A minibinder against very short patch repair endonuclease

The starting design was an 82-residue minibinder with five strands followed by two helices, and it could not be placed with confidence anywhere on its target, the very short patch repair endonuclease from Pseudomonadota. All structures and binding outcomes described here were computed rather than measured.

Target sequence: MDRLSPERRSWLMSRIRGANTKPEIEVRSMLHRMGYRFRLHRRDLPGTPDIVLPGRGTVVFVHGCFWHGHVCKRTKMPKSRTKYWVEKIETNRSRDSRKRRGIRALGWKVVIVWECELKRPDKLAKKLQRALGD

Starting binder sequence: MVFDLGGDRMAFVFEKDAITILVEEDGLMLYNEETGRTLRLPNADDASPEQLRQLRELAARPGVSPELRELLEIYLDAADAR

Co-folded model of the target and the binder:
Amino acid sequence: MDRLSPERRSWLMSRIRGANTKPEIEVRSMLHRMGYRFRLHRRDLPGTPDIVLPGRGTVVFVHGCFWHGHVCKRTKMPKSRTKYWVEKIETNRSRDSRKRRGIRALGWKVVIVWECELKRPDKLAKKLQRALGD
Amino acid sequence: MVFDLGGDRMAFVFEKDAITILVEEDGLMLYNEETGRTLRLPNADDASPEQLRQLRELAARPGVSPELRELLEIYLDAADAR
Repeated sequence: MDRLSPERRSWLMSRIRGANTKPEIEVRSMLHRMGYRFRLHRRDLPGTPDIVLPGRGTVVFVHGCFWHGHVCKRTKMPKSRTKYWVEKIETNRSRDSRKRRGIRALGWKVVIVWECELKRPDKLAKKLQRALGD
Repeated sequence: MVFDLGGDRMAFVFEKDAITILVEEDGLMLYNEETGRTLRLPNADDASPEQLRQLRELAARPGVSPELRELLEIYLDAADAR
């Protein structure tokens, strides 16, 4: 049978239509509540950062922990095909580093927000305040 | 093949199609192994017309595997029902 199992299909539907707030939206909401002005969709910058704060000379990337190689409690490396996944994650890290270098070369500061940091919003807010000033 | 990523996330690897899909907390990330390009899809309610068009094109490709098509159609059906 070429179809997904009923359990996997149900799980997938719940993730696709779930009430979970997108991590980018959570970070934008936090910045808004803290009083910062920001813009989205600056395609003239390398890497197309998720959030741009021109008044603070800062861009913010919101990264999923697994795909971008963040080592944290939420990240689990698959047990099978380990070499494949290690190489894929390293390729992603290299791409991320090139994006950051390009943005910094234009005079911007770069802040990375990892999805796991959203679990401790008070700590994340302090990180953002330190990076952005006021 | 399907890999558990922890945190109620999964990776679906469709080797015949050269496509990997990460199901994350905030949507799907679709990676084309042949081109190295990614397509990030939000939760279906937030999908743009361009994102949906790209997904329909992928689902309509000759030779696309039935399992990949089914996953893509689940997303498209959810987006159409909004």

According to the structural model, L22F decreased binding to the target. The mutation replaced a leucine in the binder's third strand with a larger, aromatic side chain. Neither version had a reliable position on the target, so contacts could not explain the difference. The starting design remained the current lead.

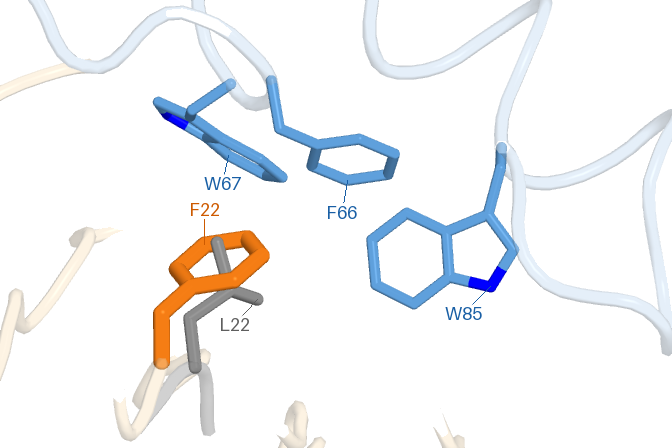
L22F near target F66, W67 and W85, with the old side chain in gray, the new one in orange and the target's residues in blue. Throughout, dashed lines are the polar contacts of just the one model drawn; the text follows the consensus of the predictions, so the two can differ.

The E25R mutant was predicted to bind about as strongly as the current lead. The mutation reversed the charge of a binder loop residue, and the new arginine rested against target N20, whereas the glutamate had no contacts that could be trusted. That contact brought no clear advantage, and E25 was kept.

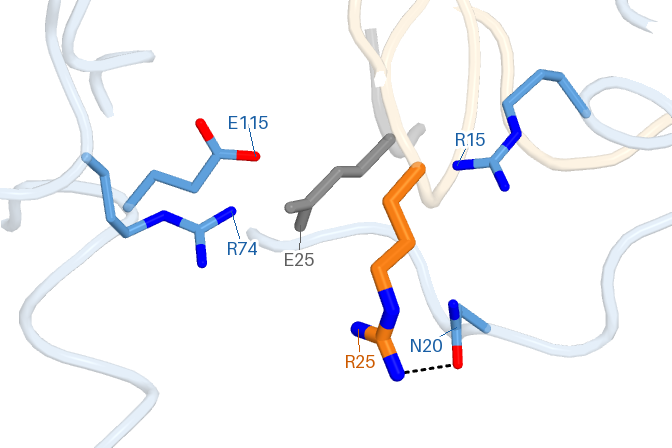
E25R with target R15, N20, R74 and E115.

With M10R in place, predicted binding was stronger than for the current lead. With methionine at this position in the second strand, the binder's placement had been uncertain. The arginine formed a salt bridge with target E7 and lay against target W11, one turn apart on a helix near the target's N terminus. Arginine probably suited this spot because it can pair its charge with a carboxylate while laying its long side chain along an aromatic ring. M10R was carried forward.

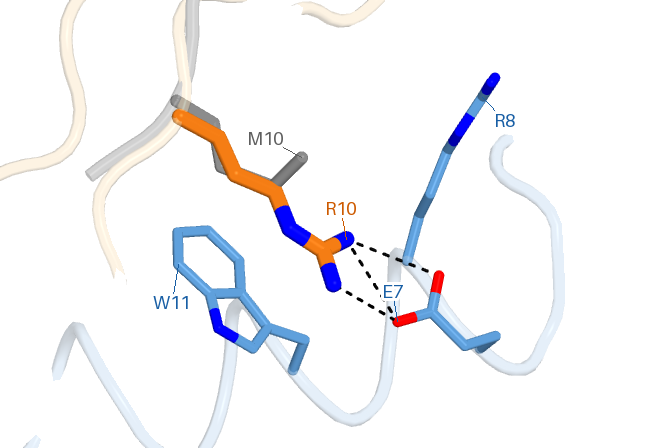
M10R with target E7, R8 and W11.

The predicted effect of L5Y on binding was strongly negative. In the current lead, L5 in the binder's first strand made nonpolar contact with target F66 and P78. With tyrosine there, the model no longer settled on a binding position. The larger side chain may have been hard to accommodate as this particular design sat, but there were no dependable new contacts to show why. The mutant was set aside.

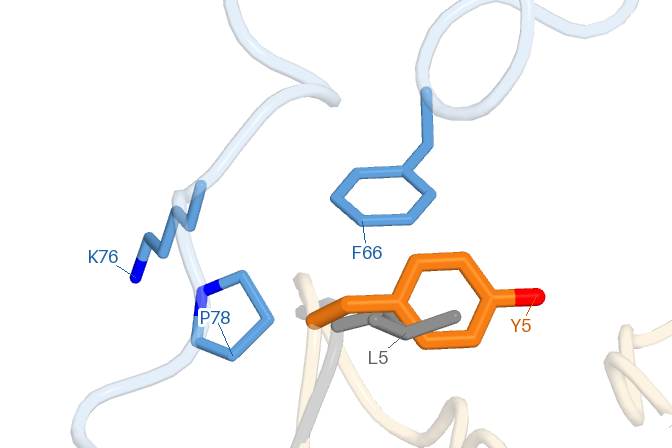
L5Y with target F66, K76 and P78.

Introducing R9I into the binder lowered its predicted affinity for the target. Binder R9, in the second strand, had formed a salt bridge with target E115 while lying close to the like charge of target R74. Isoleucine could offer neither the attraction nor the repulsion, and the mutant could not be placed reliably. This suggested that a long, polar side chain was worth having here despite the nearby positive charge, and the arginine stayed.

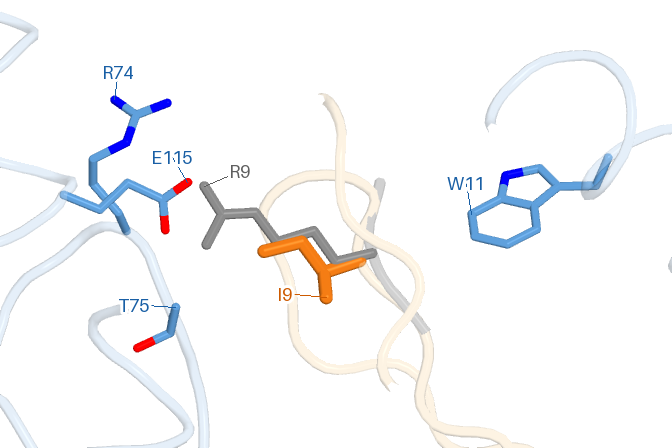
Binder R9I with target W11, R74, T75 and E115.

According to the prediction, the R10Y mutant bound the target far worse than the current lead. Binder R10 had paired with target E7 and leaned on target W11, while the tyrosine version had no well-defined position. Tyrosine, like the original methionine, could in principle lie against a tryptophan, but neither can form a salt bridge. The positive charge therefore seemed to be an important part of what arginine supplied, and R10 was retained.

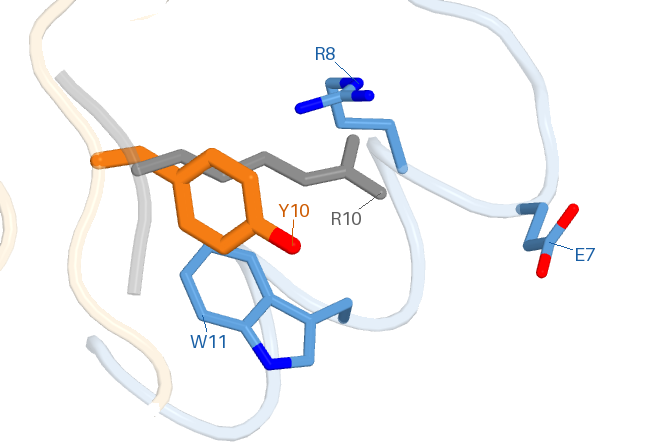
R10Y with target E7, R8 and W11.

In the structural model, N43D greatly decreased binding to the target. Binder N43, in a loop, had touched target G18 and made a hydrogen bond to its backbone, and the mutation left the whole placement in doubt. Aspartate has nearly the shape of asparagine, but it carries a negative charge and lacks the amide's hydrogen-bond donor. Either difference could have been responsible. The current lead was unchanged.

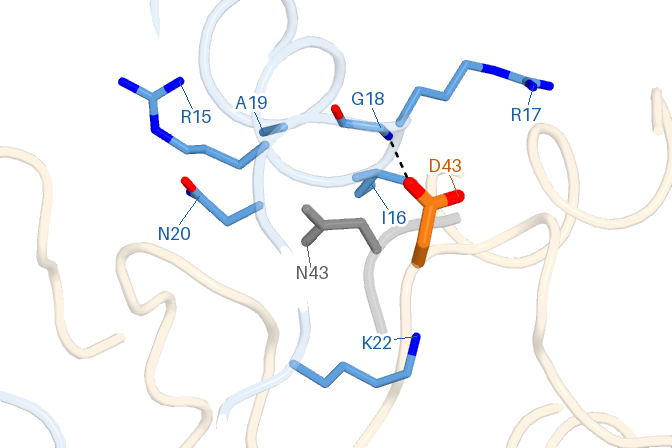
N43D with target R15 through N20 and K22.

The M29H mutant was predicted to bind less strongly than the current lead. M29, in the binder's fourth strand, had rested on target W67, whereas the histidine version gave no trustworthy arrangement. A flexible, nonpolar methionine can mold itself to a tryptophan ring, and the more rigid and polar histidine was probably a poorer partner. The methionine was kept.

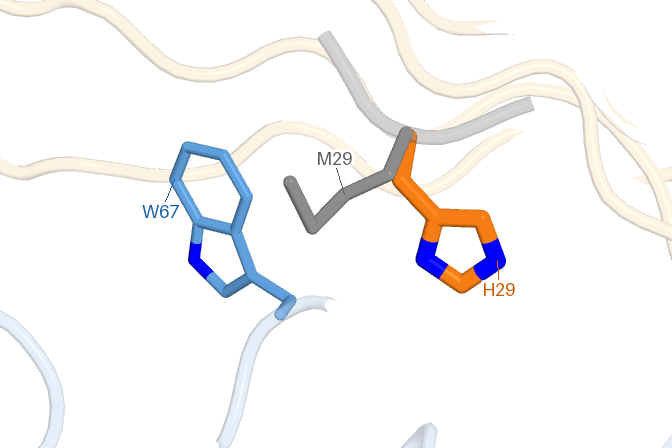
M29H with target W67.

With D26R in place, modelled binding was stronger than for the current lead. The aspartate in this binder loop had touched target N20, K22 and P23. The arginine kept contact with K22 and P23, lay against target T21 and hydrogen-bonded to its backbone, and formed a salt bridge with target E26. Elsewhere, binder N43 and A78 both came into contact with target I16. The gain plausibly came from a longer, positive side chain that could donate hydrogen bonds and pair with an acidic residue. The current lead became M10R+D26R.

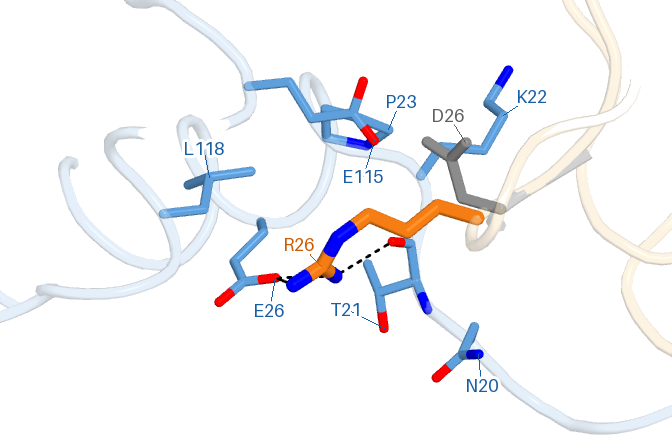
Binder D26R with target N20, T21, K22, P23 and E26.

The computed effect of E70V on binding was negative. E70, in the binder's second helix, had touched target R3 and L4, hydrogen-bonded to the backbone of L4 and formed a salt bridge with target R9. Valine kept only the packing against L4. Binder E67 also lost its contact with target L4 and its salt bridge with target R8, binder A78 parted from target I16, and binder R10 ended up near the like charge of target R8. The glutamate appeared to help hold the target's N-terminal segment through polar bonds that valine cannot make, and it was retained.

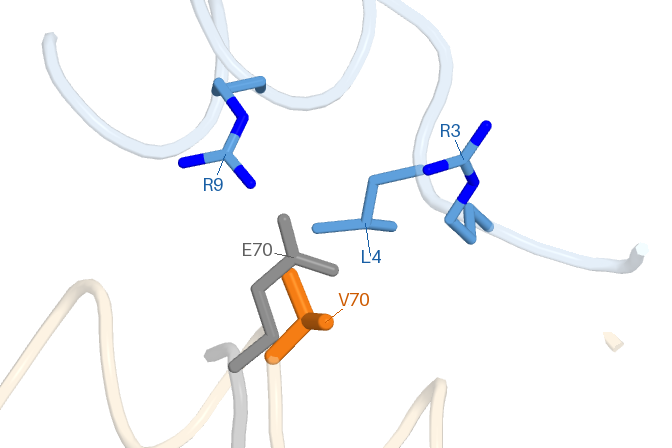
E70V with target R3, L4 and R9.

Introducing A78I lowered the binder's expected affinity. Alanine and isoleucine at this position late in the second helix both touched target I16 and R17, so the extra bulk found no new partner. Binder R26 lost its salt bridge with target E26 and gained contact with target L118, binder N43 left target I16, and binder E33 gained a hydrogen bond to target Y84. The branched side chain may have nudged the binder into a less favorable seat. A78 stayed.

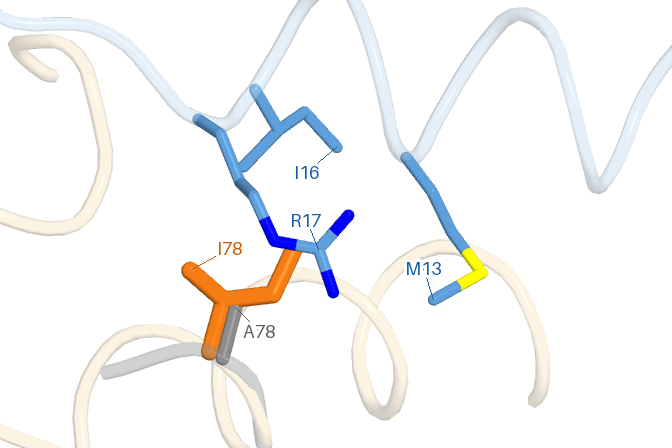
A78I with target M13, I16 and R17.

According to the prediction, the V2W mutant bound worse than the current lead. In the binder's first strand, tryptophan lay against target R8 just as valine had. However, the salt bridges from binder D4 to target K76 and from binder R10 to target E7 disappeared, along with the contact between binder E67 and target L4. Making room for the large ring probably disturbed these other interactions, and the mutation was dropped.

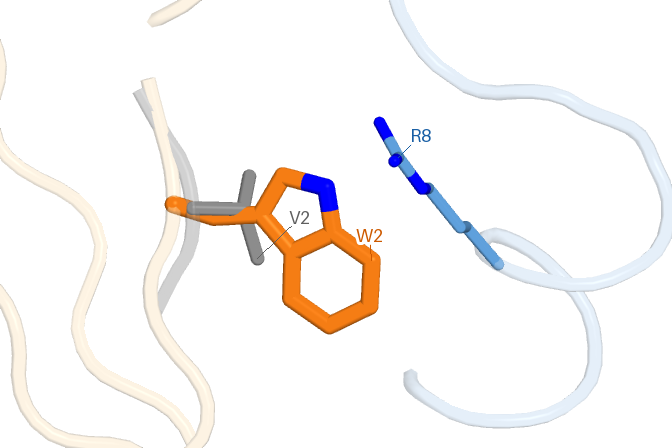
V2W with target R8.

According to the structural model, L5Y, now made on M10R+D26R, increased binding to the target. Tyrosine kept the leucine's contacts with target F66 and P78, and its main chain formed a hydrogen bond with the main chain of target K76. Binder R9 gained a hydrogen bond to target T75, while binder D4 lost its salt bridge with target K76 and binder A78 lost contact with target I16. The first strand seemed to fit more closely against this target loop.

The same mutation had sharply reduced predicted binding before, and the two backgrounds differed only by D26R. One reading was that the added hold of binder R26 steadied the complex enough for tyrosine to be accommodated. The current lead became L5Y+M10R+D26R.

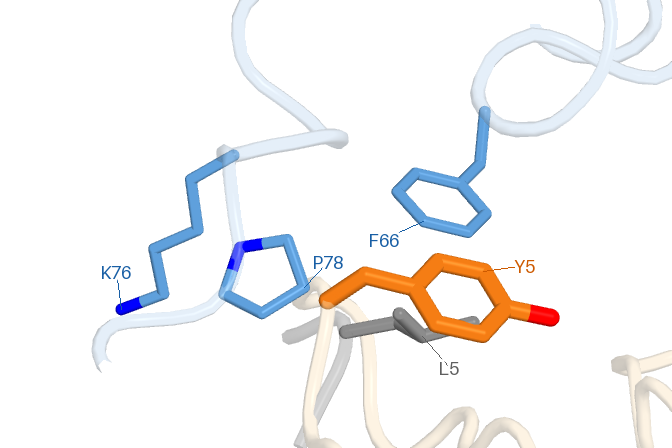
L5Y with target F66, K76 and P78.

The E24N mutant was predicted to bind much less strongly than the current lead. Binder E24, in the third strand, had made a hydrogen bond through its backbone to target R15 and sat near the like charge of target E115. Removing that charge might have looked helpful, and asparagine has the same backbone, yet the mutant had no dependable position on the target. The contacts did not explain this result, and the glutamate was kept.

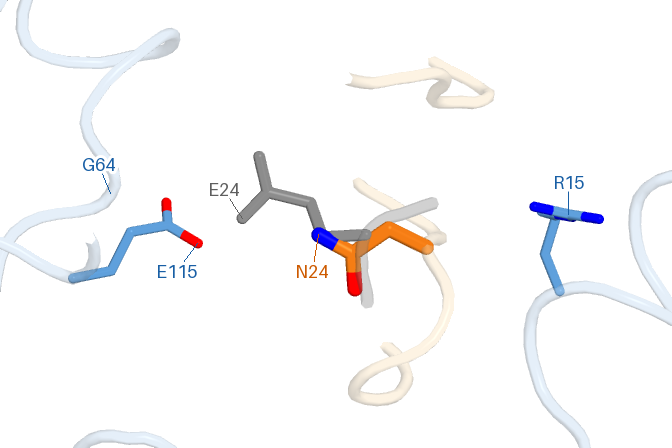
Binder E24N with target R15, G64 and E115.

With F3I in place, predicted binding was far weaker than for the current lead. F3, in the binder's first strand, had nestled among target P78, S80, R81 and W85, and isoleucine reached only P78 and W85. Hydrogen bonds from binder Y5, D8 and R9 to target K76, R15 and T75, respectively, were lost, and binder R26 came near the positive charge of target K119. New contacts from binder V23 to target R15 and from binder E33 to target Y84 did not compensate. The broad aromatic ring probably both filled this site and positioned the neighboring binder residues, and F3 was retained.

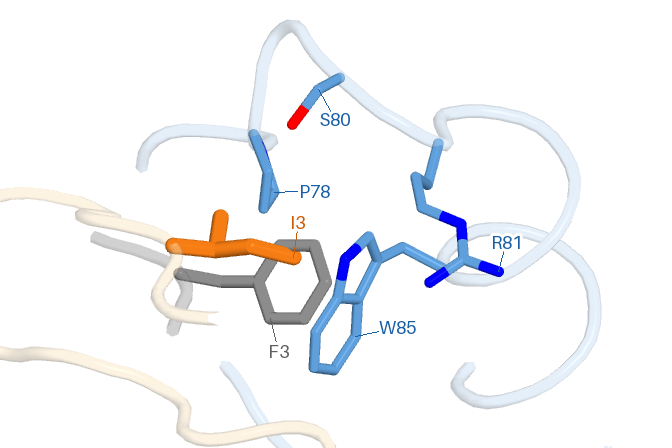
F3I with target P78, S80, R81 and W85.

The modelled effect of E24K on binding was strongly negative. Binder E24 had its backbone hydrogen bond to target R15 and lay near target E115, with which a lysine might have paired. Instead, the binder's placement became uncertain, as it had with asparagine. Both a neutral and a positive replacement had now fared badly, suggesting a role for the glutamate that its direct contacts did not reveal. The mutation was not kept.

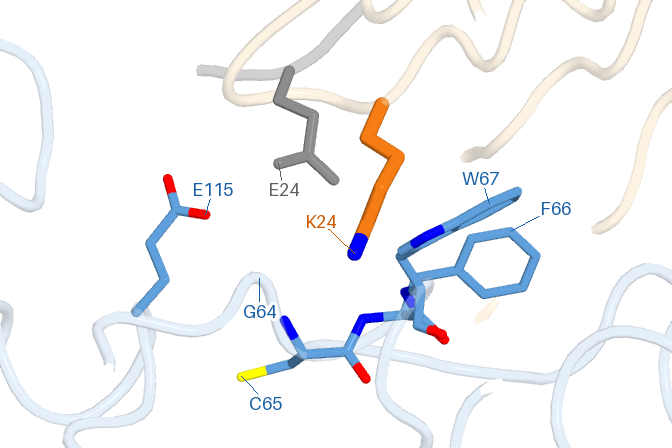
Binder E24K, laid onto the earlier design's pose, with target G64, C65, F66, W67 and E115.

The best design overall was L5Y+M10R+D26R. It was predicted to bind far better than the starting design, and its interface was modelled with confidence.

Final binder sequence: MVFDYGGDRRAFVFEKDAITILVEERGLMLYNEETGRTLRLPNADDASPEQLRQLRELAARPGVSPELRELLEIYLDAADAR

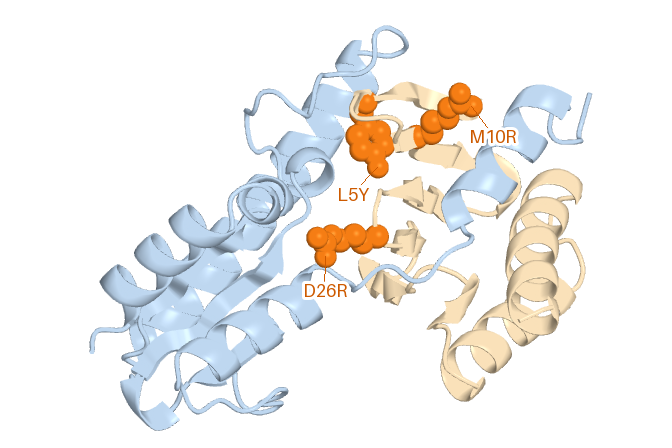
The whole final complex, with the target in pale blue, the binder in pale orange and the side chains that differ from the start as orange spheres.

Taken together, the predictions favored a binder whose strands laid nonpolar side chains over target F66, W67, P78 and W85. That meant phenylalanine at binder position 3, leucine at 22 and methionine at 29, with tyrosine preferred at 5 only once R26 was present. In the final model, binder L71, I74 and Y75 added a further nonpolar patch against target L12, M13 and I16, although these positions were not varied.

Around those patches, the predictions favored long, charged side chains with specific partners: arginine at binder position 10 for target E7 and W11, arginine at 26 for target T21 and E26, arginine at 9 for the target loop at R74 and T75, and glutamate at 70 for target L4 and R9. They also favored keeping binder E24 and N43. They disfavored extra bulk at binder positions 2, 22 and 78, trading the ring at 3 for a smaller branched side chain, replacing salt-bridging residues with uncharged ones, and removing the charge at 24 merely because a like charge lay nearby.